Scientist: The target is thiopurine S-methyltransferase from Pseudomonadota: MQHDFWHDKWKTNSIGFHQNQPHTLLTKYFPYLNLAKGATIFVPLCGKSLDINWLIEQGYHVIGIDLSPIAIQDLILDLGLTFQEAKIGHLTHFQHTQIDLFVGDFFELTAAQIGKIDAIYDRAALIALPEQMRTSYTQHLLKITNQAPQLLISLDYDQNLLAGPPFSVPEYELAAHYASYYDIKLLASNTENLKGKLTAYEHAWCLSKHSTND

The starting design is a 68-residue minibinder: MTKEELEFNKKTAEYIKELGKERGLDEESTQYIEIYILNEYLGKGKTDFDKNKELIEKDFDELKELYQ

How does it sit?

Colleague: No binder here has been made or assayed; structures and binding effects alike are predictions. Binder helix 2 supplies much of the interface. Its Y32 and Y36 lie against a nonpolar patch around target A128, P130 and P165, while its L38 and L42 meet target L67. Helix 1 covers target I70, and helix 3 reaches the target loop around A163 and P165.

Scientist: With that as the baseline, what do binder mutations Q31E and Q68S together do to the interaction?

Colleague: They are predicted to loosen it. Binder Q31, in helix 2, grazes target G47 and K48, and the terminal Q68 hydrogen-bonds through its backbone to target K197. The mutant has no reliable pose, and neither mutation can be singled out.

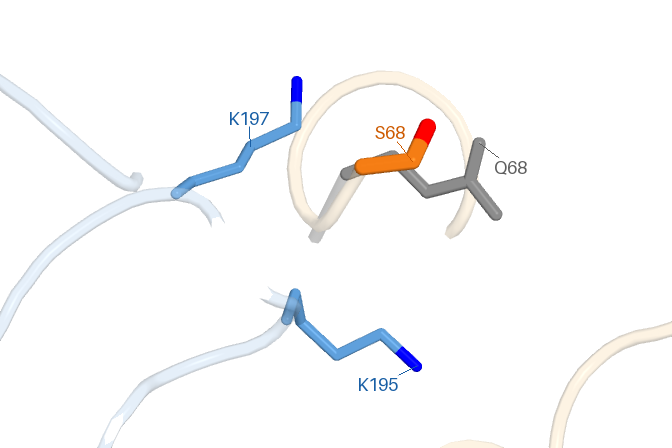
Q68S near target K195 and K197, with the old side chain gray, the new one orange and target residues blue. Dashes in these pictures mark polar contacts in a single prediction; the text counts only contacts that most of the models share.

Scientist: True or false: the Y32F, Y36F mutant and the baseline bind about equally.

Colleague: False; predicted binding is worse. Binder Y32 rests against target A124, I127, A128, P165 and P166, and Y36 against target P130, P165 and F167. Phenylalanine keeps the rings, so at least one hydroxyl may matter, although the baseline contacts don't show why and the mutant's placement is uncertain.

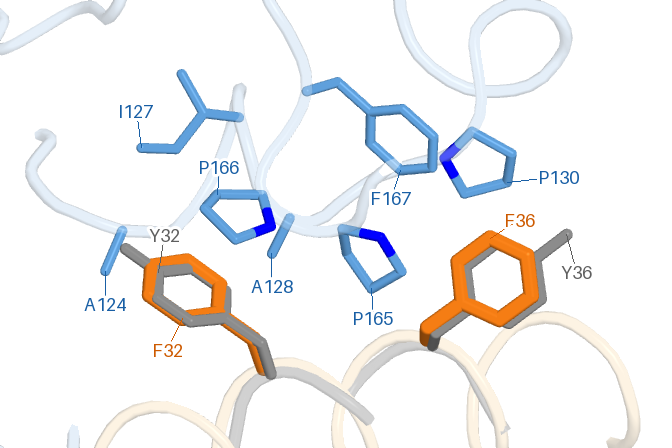
Y32F and Y36F among target A124, I127, A128, P130 and P165 to F167.

Scientist: What would you expect Q31M to do to binding strength?

Colleague: Probably weaken it. Methionine removes the amide beside target G47 and K48. That spot may prefer a neutral polar group, but there is no dependable mutant structure to support the inference.

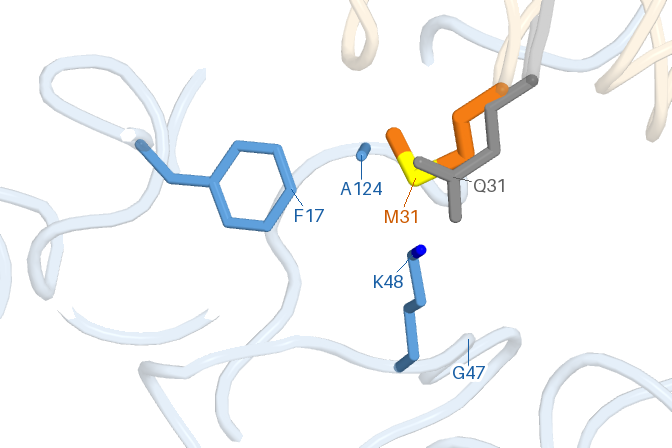
Q31M near target F17, G47, K48 and A124.

Scientist: Judge M1R with Y36H: does binding drop?

Colleague: Yes, it is predicted to drop sharply. Binder M1, in the opening loop, nestles against target L67, G104 and D105, with backbone hydrogen bonds to target H90 and E108. Arginine adds charge there, while histidine offers target P130 and P165 a smaller, more polar ring. Either could hurt, and the mutant cannot be placed with confidence.

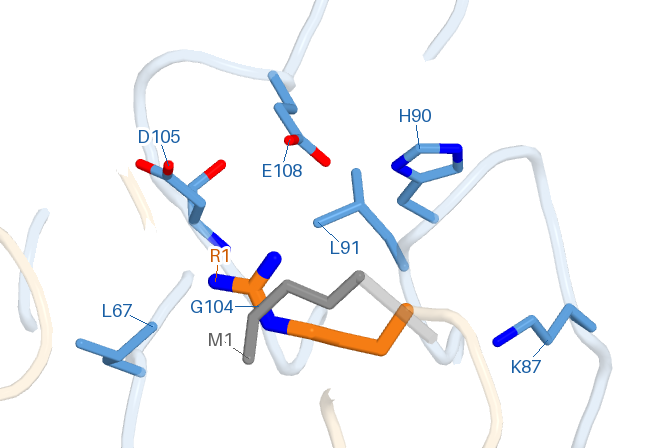
M1R near target L67, H90, G104, D105 and E108.

Scientist: Does N39E improve binding?

Colleague: No, it makes predicted binding worse. Binder N39, in helix 2, leans on target M133. A negative charge may be poorly tolerated beside that nonpolar side chain, though where the glutamate would sit is unresolved.

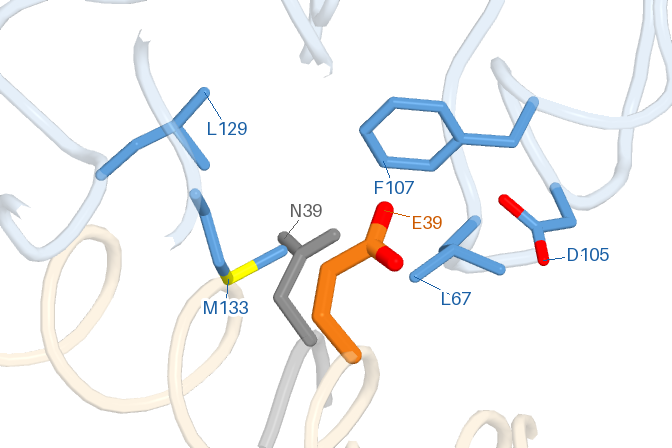
N39E near target L67, D105, F107, L129 and M133.

Scientist: Is binding better after L66N, or not?

Colleague: Far better in the prediction, and this becomes the baseline. Both residues touch target A163 from helix 3, but neighbouring binder Y67 gains a hydrogen bond to the backbone of target P165. The smaller, polar asparagine may let the helix settle against this loop's backbone.

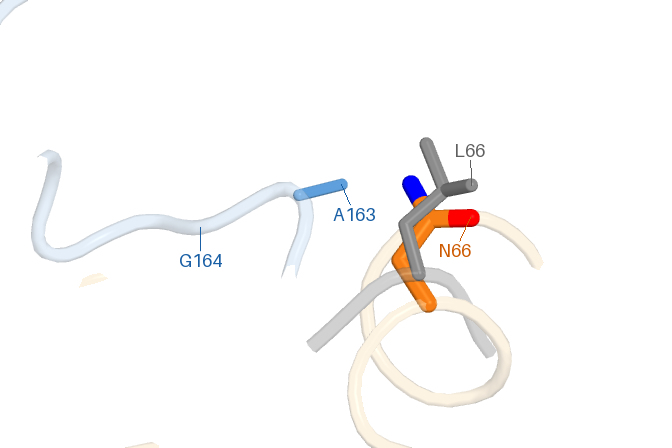
L66N beside target A163 and G164.

Scientist: What does K10F with Y67E do to the interaction?

Colleague: It greatly loosens the modelled interaction. Binder K10, in helix 1, lies against target I70, while Y67 both touches and hydrogen-bonds to target P165. Glutamate lacks tyrosine's ring and reach, and phenylalanine is bulkier than lysine. No trustworthy pose emerges, and the two effects can't be separated.

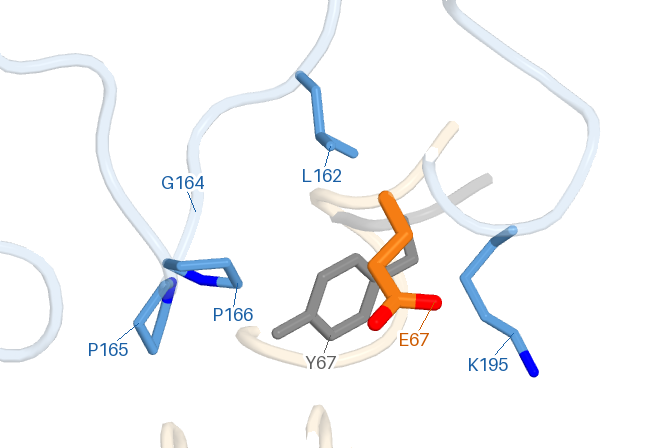
Y67E near target L162, G164, P165, P166 and K195.

Scientist: Suppose I claim the Y36T mutant and the baseline bind about equally. True or false?

Colleague: False; it is expected to bind much worse. Threonine keeps target P130 and hydrogen-bonds to the backbone of target A128, but loses target P165 and F167. Binder N39 picks up target L129, and binder E40 gains target P130 and a hydrogen bond to target Q132. These additions apparently can't replace the ring's broad coverage.

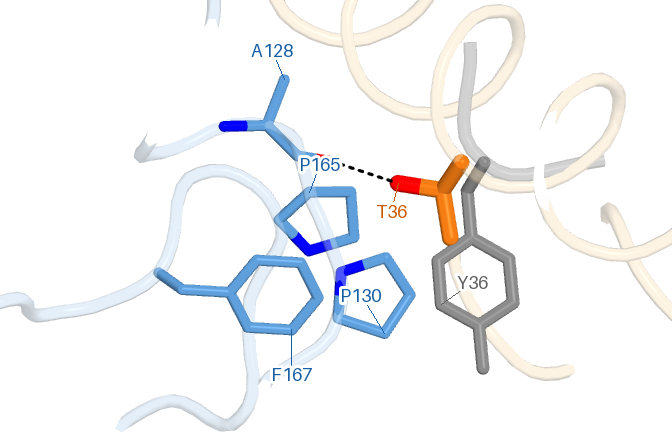
Y36T beside target A128, P130, P165 and F167.

Scientist: How would you expect S29D with Y67F to affect binding?

Colleague: They probably weaken it a great deal. Binder S29, in helix 2, has no stable partner, whereas aspartate forms a salt bridge with target K195. Phenylalanine touches target P165, P166 and K195 but loses the hydrogen bond to P165, and binder M1 slips off target L67. The missing hydroxyl is a plausible cause, though this pair doesn't isolate it.

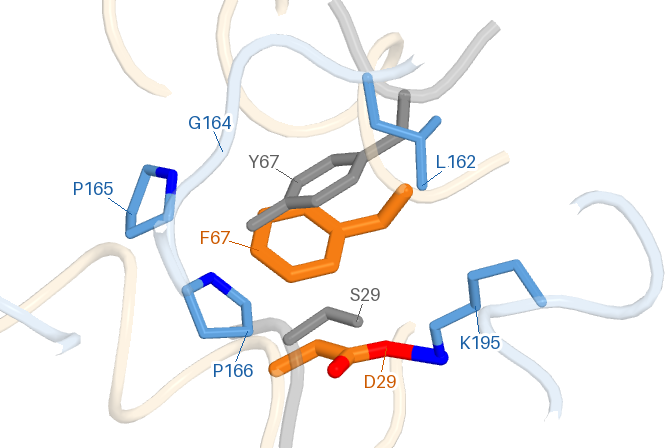
Y67F and S29D near target G164, P165, P166 and K195.

Scientist: Consider L38I with N66L. Does binding drop?

Colleague: Yes, computed binding drops steeply. Binder L38 sits against target L67 and S68, while isoleucine only brushes L67, and binder L42 loses target L67 and D105. Leucine 66 trades firm contact with target A163 for glancing ones around that loop. Undoing L66N probably contributes, so the cost of L38I itself is unclear.

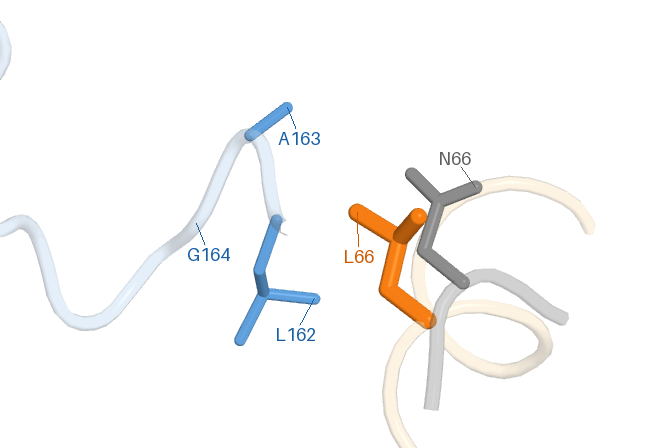
N66L near target L162, A163 and G164, with the old binder overlaid on the new pose.

Scientist: Does E28D improve binding?

Colleague: No, the prediction is weaker binding. Binder E28, in helix 2, has no consistent contact. The shorter aspartate makes a salt bridge with target K48, and binder D26 gains one with target K195. These contacts don't explain the decline.

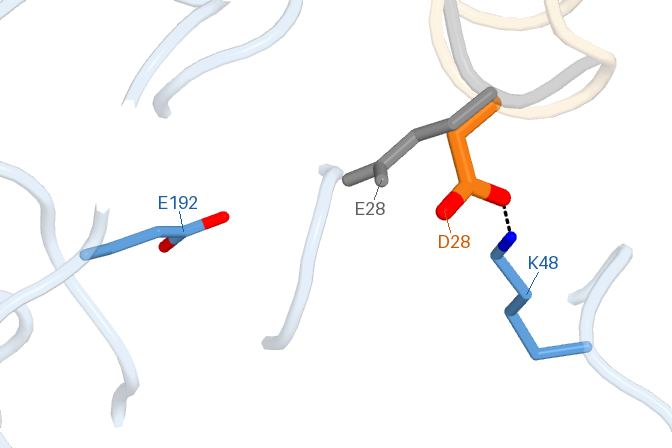
E28D near target K48 and E192.

Scientist: After Y36A, is binding better or not?

Colleague: Not better; it is predicted to be far worse. Alanine loses target P130 and F167 and scarcely reaches target P165, while binder Y32 loses target I127. As with threonine, a small side chain seems unable to span this patch.

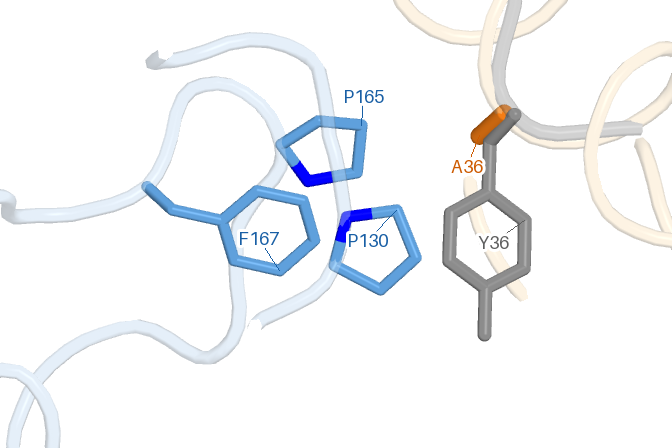
Y36A beside target P130, P165 and F167.

Scientist: Tell me what N39S does to the interaction.

Colleague: It is predicted to loosen it greatly. Serine still touches target M133, as asparagine does, but binder M1 loses target L67. The shorter side chain may leave space unfilled, though the contacts hardly account for so large a loss.

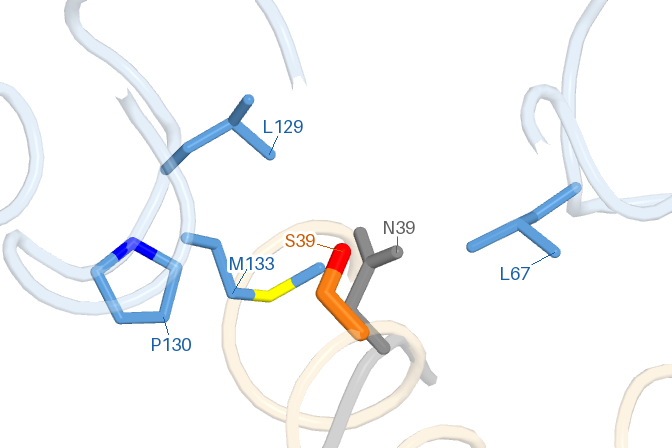
N39S near target L67, L129, P130 and M133.

Scientist: The L38A mutant binds about as well as the baseline: true or false?

Colleague: False; modelled binding is much worse. Leucine covers target L67 and S68, whereas alanine just skims L67, and binder L42 loses target D105. Leucine's nonpolar bulk probably helps seat this stretch of helix 2.

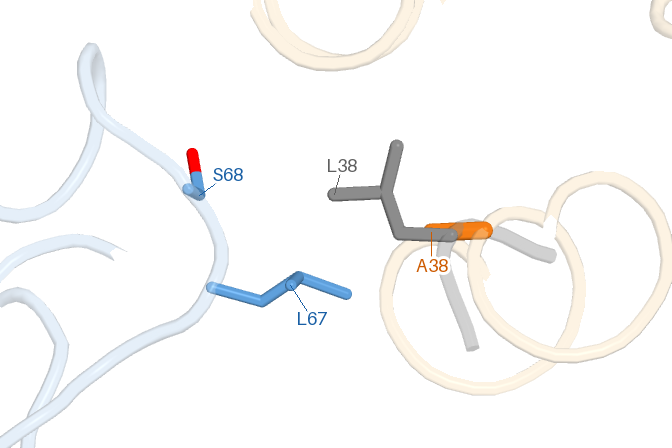
L38A beside target L67 and S68.

Scientist: What, if anything, should E34Q with N39Y do to binding strength?

Colleague: Strengthen it, according to the prediction, and both join the baseline. In helix 2, Q34 keeps glutamate's hydrogen bond to target S68. Y39 retains target M133, adds target L67 and F107, and hydrogen-bonds to the backbone of target F106. Binder N9 also gains target L67, while K10 loses target I70. A ring with a polar tip plausibly suits that site, but neither mutation appears alone, so the credit stays with the pair.

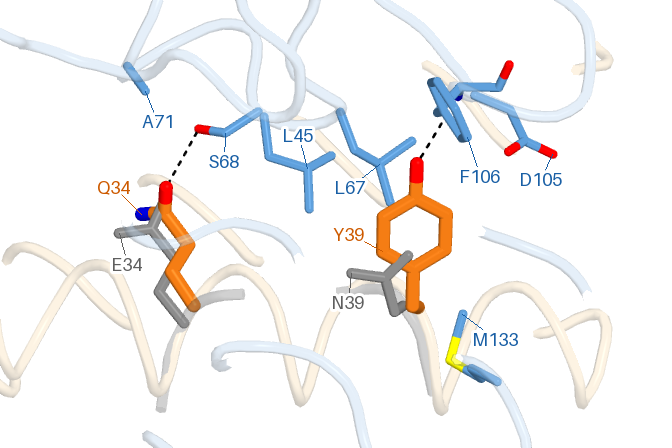
N39Y and E34Q near target L45, L67, S68, F106 and M133.

Scientist: Judge L6E: does binding drop?

Colleague: No, predicted binding climbs, and the mutation is kept. Binder L6, in helix 1, has no lasting contact, while glutamate forms a salt bridge with K87 on a target strand. Pairing those opposite charges likely explains the gain.

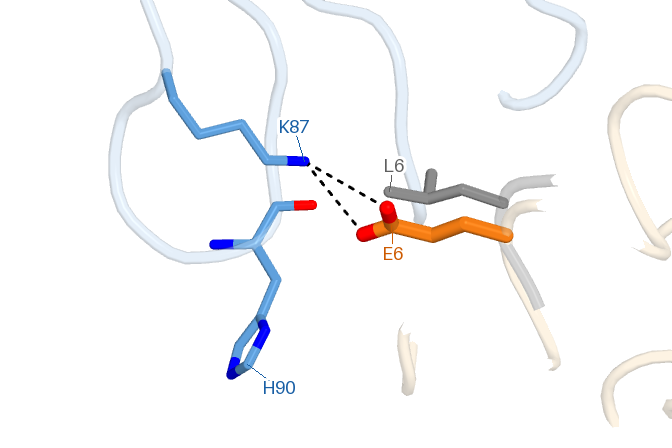
L6E near target K87 and H90.

Scientist: Which design is best overall?

Colleague: The one carrying L6E, E34Q, N39Y and L66N. It has a confidently modelled interface and is predicted to bind far better than the start: MTKEEEEFNKKTAEYIKELGKERGLDEESTQYIQIYILYEYLGKGKTDFDKNKELIEKDFDELKENYQ

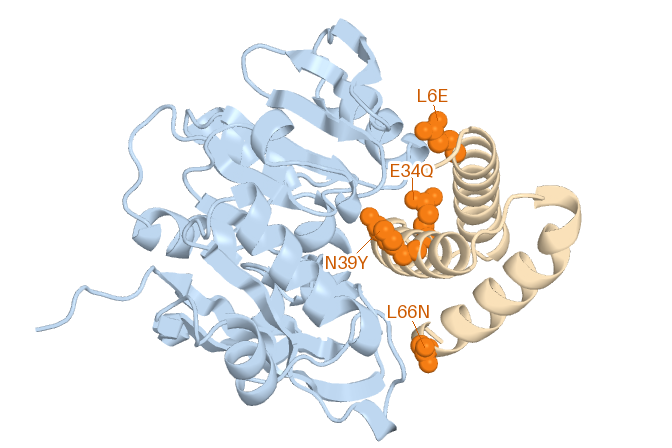
The whole final complex, with the target pale blue, the binder pale orange and side chains that differ from the start as orange spheres.

Scientist: So what does this target want from a binder?

Colleague: The predictions favor large side chains along helix 2: tyrosines at 32 and 36 over the target's proline-rich patch, and leucine at 38 against target L67. They also favor tyrosine at 39, reaching target F106, F107 and M133, together with glutamine at 34 beside target S68. Around that core they prefer polar partners: asparagine at 66 and tyrosine at 67, which in the final design hydrogen-bond to the backbone of target G164 and P165 respectively, and glutamate at 6 facing target K87.

They argue against shrinking binder positions 36, 38 or 39, stripping both hydroxyls from 32 and 36, or using leucine at 66, glutamate at 39 or methionine at 31. Replacing binder M1 or Y67 looks risky, though that evidence comes only from double mutants. And as E28D shows, an added salt bridge doesn't guarantee better predicted binding.